The starting design is a helical minibinder of 85 residues that rests its first and third helices against a STAS domain-containing protein from a Calditrichota bacterium.

Target sequence: MEFSYHQTGEVVQVKICGEVGQENIPELMKQMRLLLTKDFREVVFDLTEVPGITSAMIGKFLMFYKNTAARGIRMRIKGVNKGIYGYFQTLRINELFPVEP

Starting design: QKRIRALSAETIFNLGKAAEEWMEVVASKPNPDKELLKKLERKSRRFRRKLKEFKKSKPPSREALLELQEDLEEIIDLAVELLKQ

Backbone model:
């Protein structure tokens, strides 16, 4: 898993590359905690290069949403493949924040 | 109610794991709706018991799988409501 970010004004773009599995959870949590120390109003996760996602990773995105929503920070996810999009729709995550293919 | 697109057993198992992660997220909210949280916890425990029984069943029942899917959808609905508050 590779994790990179770019901030333009009040928007942070976060690109995740590679498989997002259980062994990557500690690094993802560290990066999410670091993001929450930064000053921005919107975060966009780009999952274009993520082939699959686990339930544990979905849980971490939900925890991040809770923390950003409490601070008035907008969150969205883009670039999900068909399988990941289907999981997000079944879990109704798109009702919490935007999820785009 | 949204009519069910029948999900595979593997998909239901994976979504059941995700529902457990939802429990942690919901429980960590400040001042969560206690009655909804209690209802969610009860339904999650029931779902886990039914899932365990389903995994032991021979032959596997399609009716039992559809029931698991309906229970899971209720869990998701409760969790979504709690996270929206």
């Amino acid at each position: 898993m590779e994790f990179s970010y770019h901030q333009t004004g009040e928007v942070v773009q976060v690109k995740i590359c590679g498989e997002v599995g259980q062994e990557n959870i500690p690094e993802l949590m560290k990066q999410m905690r670091l993001l929450l120390t930064k000053d921005f109003r919107e975060v966009v996760f780009d999952l274009t290069e993520v082939p699959g996602i686990t339930s544990a990773m979905i849980g971490k995105f939900l925890m991040f949403y809770k923390n950003t929503a409490a601070r008035g920070i907008r969150m969205r996810i883009k670039g999900v493949n068909k399988g990941i999009y289907g999981y997000f729709q079944t879990l109704r995550i798109n009702e919490l924040f935007p999820v785009e293919p | 109610q949204k009519r069910i697109r029948a999900l595979s057993a593997e998909t239901i198992f994976n979504l059941g794991k995700a529902a457990e992660e939802w429990m942690e997220v919901v429980a960590s909210k400040p001042n969560p709706d206690k009655e909804l949280l209690k209802k969610l916890e009860r339904k999650s425990r029931r779902f886990r018991r039914k899932l365990k029984e389903f995994k032991k069943s021979k032959p596997p029942s399609r009716e039992a799988l559809l029931e698991l899917q309906e229970d899971l959808e209720e869990i998701i609905d409760l969790a979504v409501e709690l996270l929206k508050q």

Structures and outcomes here are all computed, with no measured affinity behind them.

On the binder's first helix, Leu15, Ala18 and Trp22 gather around target Leu91, Glu21 lies across target Ser55, Ala56 and Gly59, and Val25 meets target Leu62, Met63 and Lys66. On its third, Ile76, Asp77 and Val80 surround target Arg92, and Lys84 pairs with target Glu95. Each candidate is built on, and compared with, the best design so far, called the template.

The first candidate, p.Leu7Ala/p.Lys17Leu/p.Glu21Leu, is predicted to destabilize the complex and yields no reliable pose. Leu7 and Lys17 only graze the target in the template, so replacing the well-seated Glu21 is a plausible cause, though the three changes are not separated.

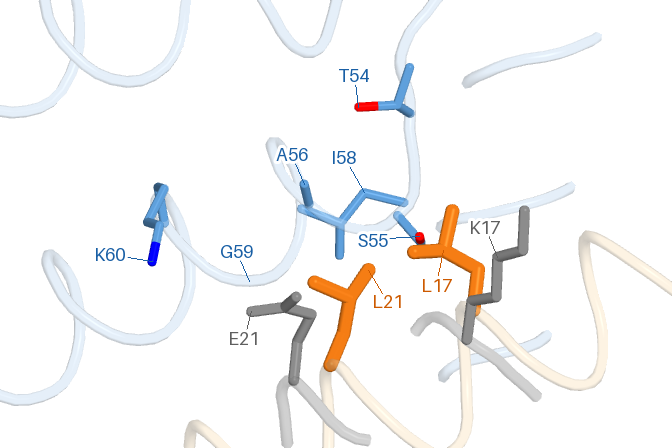
Changes p.Glu21Leu and p.Lys17Leu laid onto the template's pose near target Ser55, Ala56 and Gly59, with old side chains gray, new ones orange and target residues blue. Throughout, dashed lines are the polar contacts of just the one model drawn; the text counts only contacts that most of the models share.

With p.Ile76Tyr, the prediction is a less stable complex. Ile76 fits against target Leu91 and Arg92, whereas the tyrosine variant cannot be placed with confidence. A long, rigid ring may not fit there.

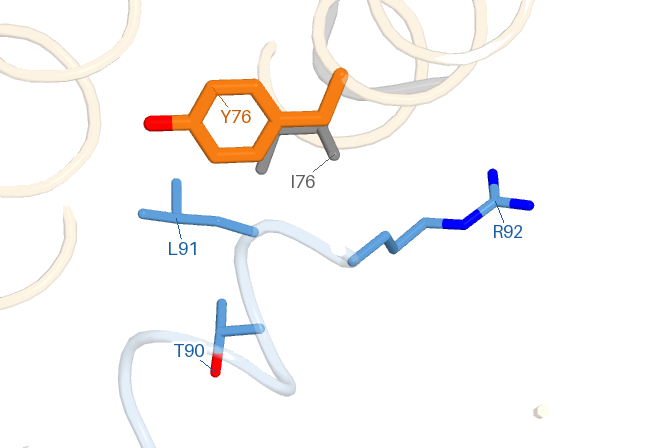
Change p.Ile76Tyr beside target Thr90, Leu91 and Arg92.

At the same position, p.Ile76His is predicted to destabilize the complex greatly, again without a trustworthy pose. Histidine is both flat and polar, and together the two results suggest that target Leu91 prefers an aliphatic neighbor here.

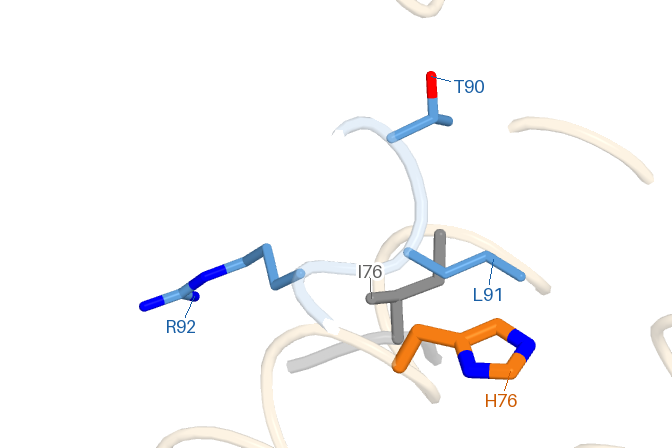
Change p.Ile76His beside target Thr90, Leu91 and Arg92.

Destabilization is predicted for p.Ser28Met. Ser28, late in the first helix, sits just within reach of target Met63 and Lys66. Methionine might crowd that edge, but the pose is too uncertain to tell.

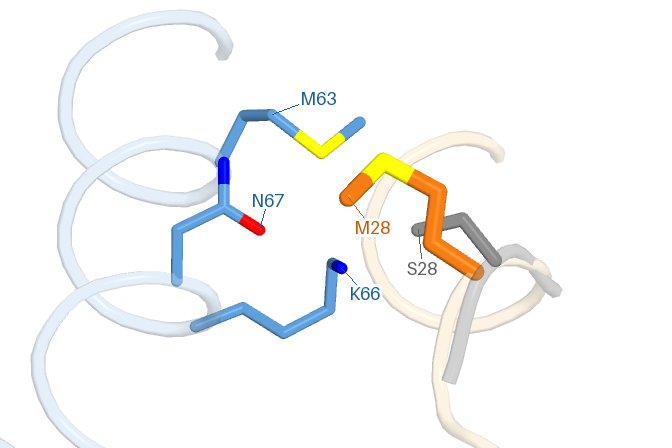
Change p.Ser28Met laid onto the template's pose near target Met63, Lys66 and Asn67.

The change p.Trp22Met is predicted to stabilize the complex greatly, and this candidate becomes the template. Trp22 touches target Leu62 and Leu91; Met22 keeps only Leu62, and the binder's Ala18 loses target Ser55. Those losses do not explain the gain. Possibly a flexible hydrophobic chain settles between the helices more easily than a bulky indole.

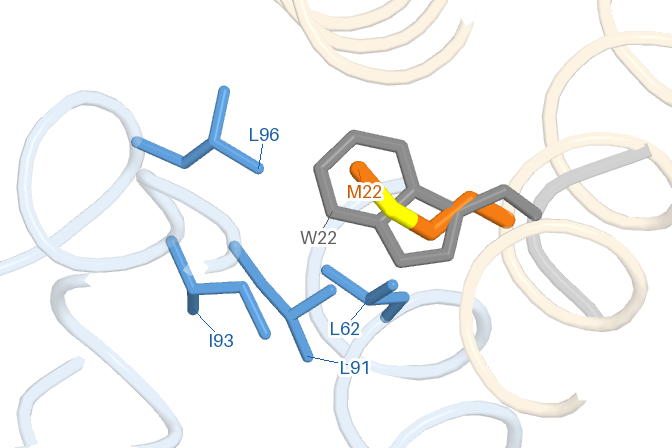
Change p.Trp22Met with target Leu62, Leu91, Ile93 and Leu96.

For p.Ala18His, the model predicts a much less stable complex. Ala18 touches only target Leu91, while histidine also reaches target Ile58 and Tyr87 and hydrogen-bonds to target Ser55. However, a backbone hydrogen bond between the binder's Asn14 and target Tyr87 disappears. Burying a polar ring in this tight, largely hydrophobic spot may cost more than the added contacts repay.

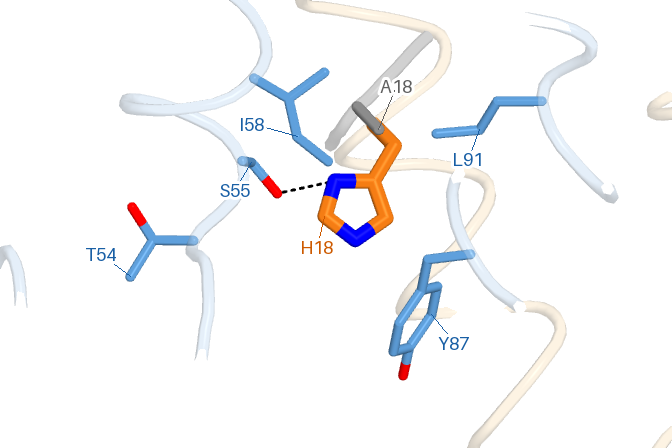
Change p.Ala18His among target Ser55, Ile58, Tyr87 and Leu91.

The combination p.Asn14Gly/p.Met22Gly/p.Asp77His is predicted to be strongly destabilizing. No dependable pose emerges. It removes the side chain covering target Leu62 and the acid paired with target Arg92, and adds two glycines, which tend to weaken helices. Any of these could be responsible.

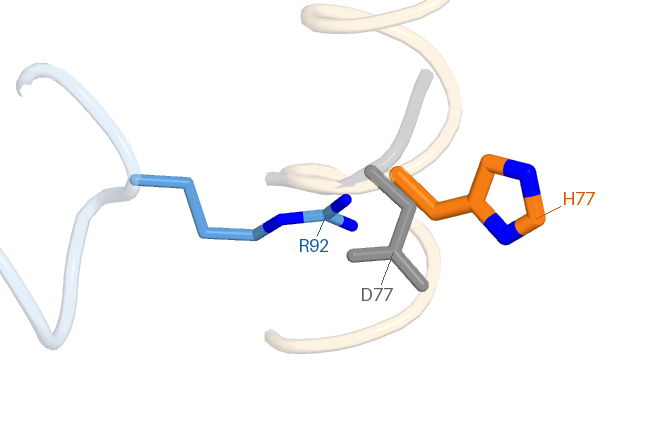
Change p.Asp77His laid onto the template's pose beside target Arg92.

With p.Glu21Lys/p.Ile76Met/p.Val80Asp, predicted stability falls sharply. The candidate's placement is uncertain. It reverses the charge facing target Ser55, Ala56 and Gly59 and replaces both branched hydrophobic residues that lie against target Arg92, so no single cause stands out.

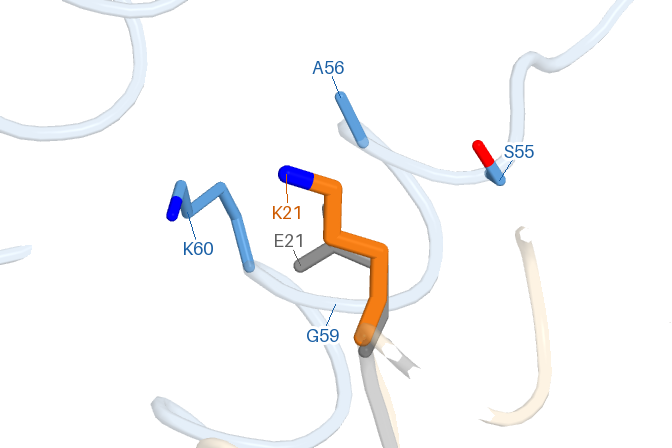
Change p.Glu21Lys laid onto the template's pose near target Ser55, Ala56, Gly59 and Lys60.

The change p.Lys17Ala leaves predicted stability about the same and is not kept. Lysine and alanine both merely brush target Ser55, so the long charged chain seems to contribute little.

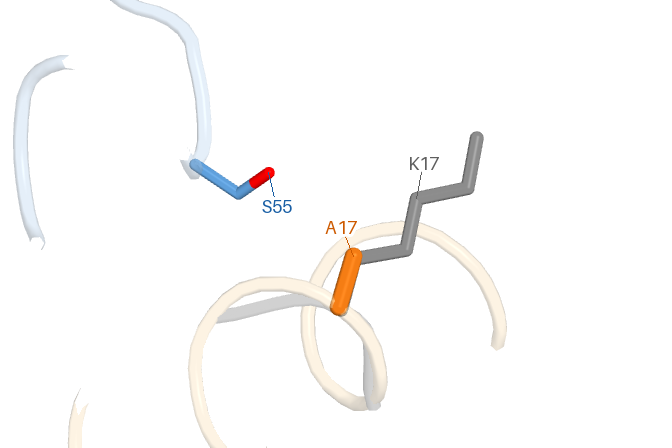
Change p.Lys17Ala beside target Ser55.

The candidate p.Asn14Phe/p.Lys17Ala/p.Ala27Glu is predicted to stabilize the complex and becomes the template. In place of Asn14's backbone hydrogen bond to target Tyr87, Phe14 spreads over target Ile53, Thr54, Ser55, Ile58 and Tyr87, although the binder's Leu15 loses touch with that tyrosine. Alanine at 17 is neutral alone and Glu27 has no lasting target contact. The ring's new hydrophobic packing is thus the likeliest explanation, but no candidate isolates it.

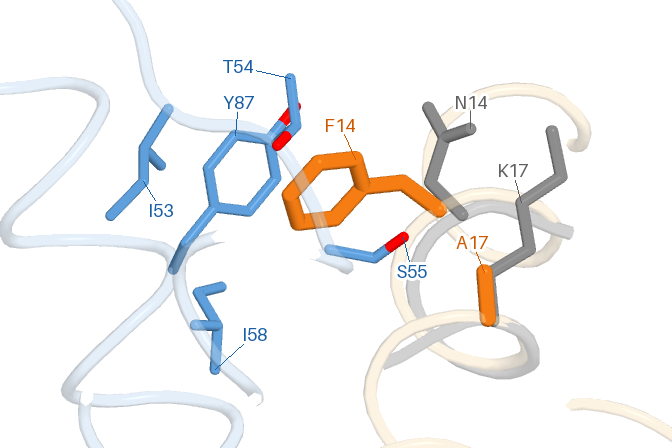
Changes p.Asn14Phe and p.Lys17Ala with target Ile53, Thr54, Ser55, Ile58 and Tyr87.

Predicted stability hardly moves with p.Thr11Ser/p.Lys38Ala/p.Leu51Glu, so the template stays. Serine skims target Tyr87 as threonine does, and the other two positions lie on the second helix, off the interface. The binder's Leu15 and Met22 regain target Tyr87 and Leu91, respectively, without evident benefit.

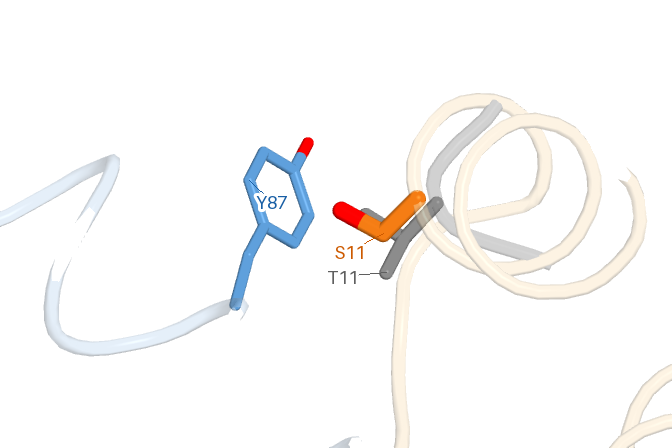
Change p.Thr11Ser beside target Tyr87.

The change p.Glu63Ala has essentially no predicted effect on the complex. Neither side chain at this third-helix position engages the target.

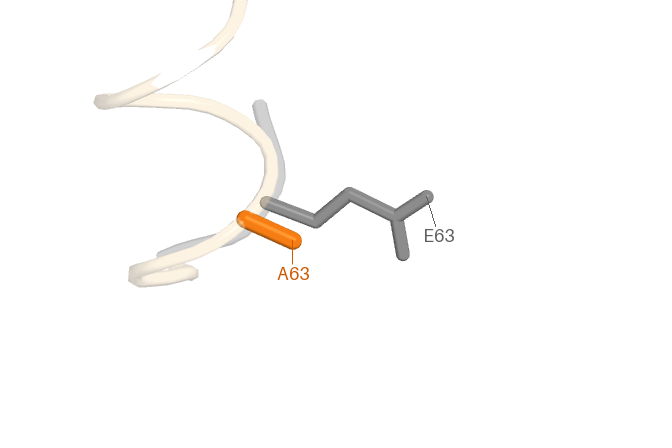
Change p.Glu63Ala, with no target residue close enough to draw.

For p.Lys29Thr/p.Asn31Gly/p.Lys34Gln, the complex is predicted to be about as stable as before, and the template stands. In the loop after the first helix, Thr29 meets target Lys66 as Lys29 does, while positions 31 and 34 stay clear. The binder's Val25 and Ser28 release target Lys66, and Ser28 also leaves target Met63, but the binder's Leu83 picks up target Leu62 and Lys66. These shifts may offset each other.

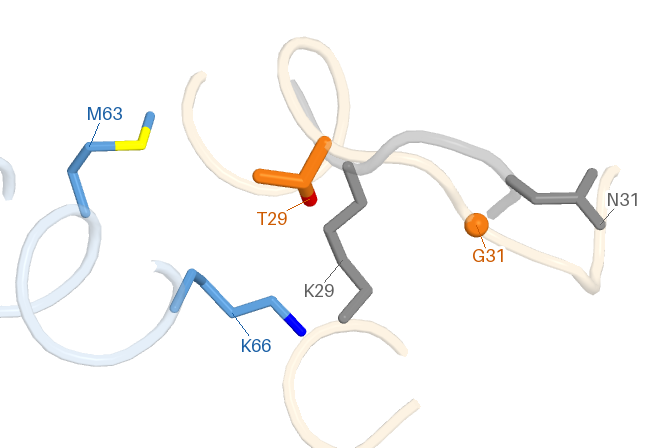
Changes p.Lys29Thr and p.Asn31Gly with target Met63 and Lys66.

Severe destabilization is predicted for p.Ala18Met/p.Met22Ile/p.Asp77Thr. Met18 trades target Leu91 for target Ser55, Ile58 and Gly59, Ile22 fails to hold target Leu62, and Thr77 cannot form the salt bridge with target Arg92. The binder's Phe14 also loses target Ile53 and Ile58. The larger residue at 18 may displace the helix, but blame cannot be divided among the changes.

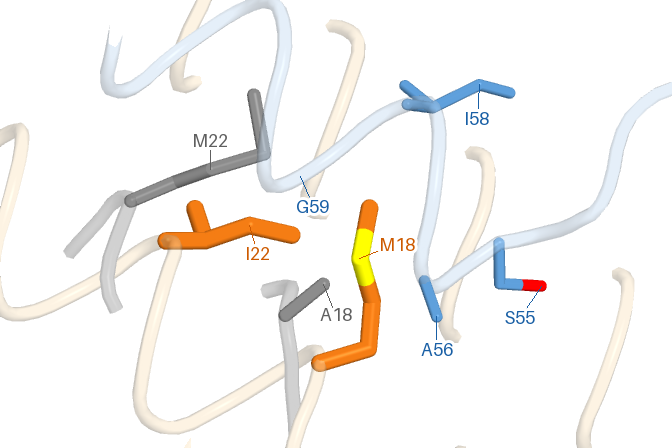
Changes p.Ala18Met and p.Met22Ile, with the old binder laid onto the new pose, near target Ser55, Ala56, Ile58 and Gly59.

The change p.Phe14Tyr is predicted neither to stabilize nor to destabilize the complex appreciably, and Phe14 stays. Tyrosine keeps most of the ring's packing and adds a hydrogen bond to the backbone of target Ile53, while both it and the binder's Glu21 lose target Ser55. The new bond may only repay the cost of taking a hydroxyl out of water.

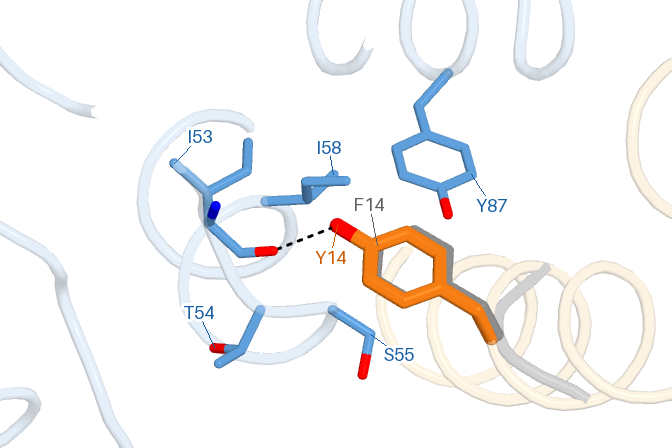
Change p.Phe14Tyr with target Ile53, Thr54, Ser55, Ile58 and Tyr87.

With p.Ala18Val, predicted stability is roughly unchanged, and the template keeps alanine. Valine retains target Leu91 and adds target Ser55 and Ile58, while the binder's Glu21 slips off target Ala56. Unlike histidine, this small nonpolar group appears to fit.

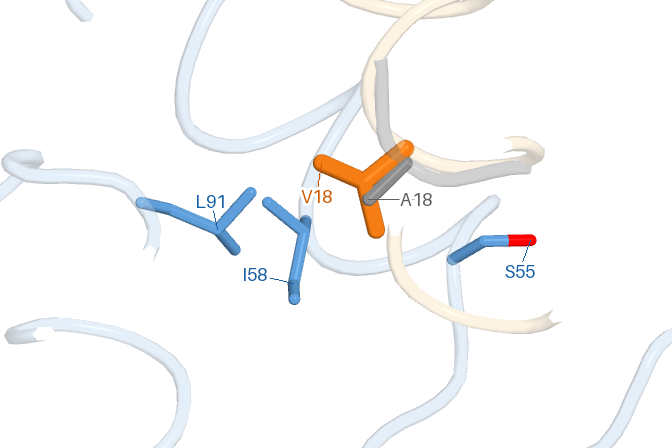
Change p.Ala18Val with target Ser55, Ile58 and Leu91.

The best design overall carries p.Asn14Phe/p.Lys17Ala/p.Trp22Met/p.Ala27Glu. Its modelled interface is confident, and it is predicted to form a far more stable complex than the starting design.

Final design: QKRIRALSAETIFFLGAAAEEMMEVVESKPNPDKELLKKLERKSRRFRRKLKEFKKSKPPSREALLELQEDLEEIIDLAVELLKQ

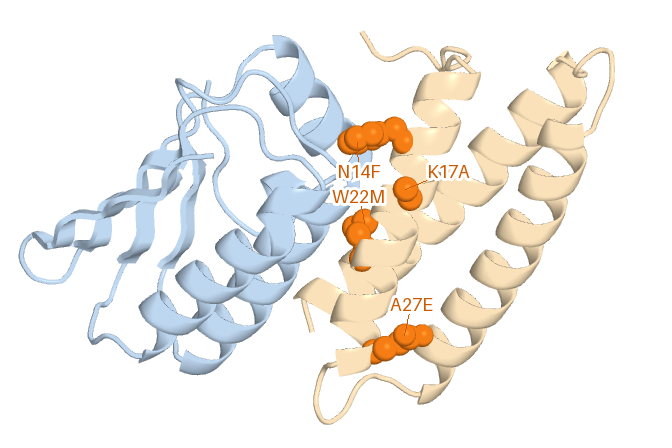
The whole final complex, with the target pale blue, the binder pale orange and the side chains that differ from the start as orange spheres.

The predictions favor a binder whose first helix fits closely against the target's hydrophobic surface. That means phenylalanine or tyrosine at 14, between target Ile53, Ile58 and Tyr87; alanine or valine at 18, over target Leu91; and methionine rather than tryptophan at 22, against target Leu62. On the third helix, they favor isoleucine at 76, beside target Leu91 and Arg92.

The best design also retains Glu21 across target Ser55, Ala56 and Gly59, and Asp77 and Val80 at target Arg92. Every candidate replacing them is predicted to be less stable, but always with other changes present. Its Leu15, Val25 and Lys84 contribute contacts but remain untested, and the changes tried at positions 11, 17, 29 and 63 appear to matter little.

The predictions disfavor histidine at 18, tyrosine or histidine at 76, and methionine at 28. Added contacts or hydrogen bonds do not by themselves improve predicted stability on this target, where side-chain size and shape seem to count for more.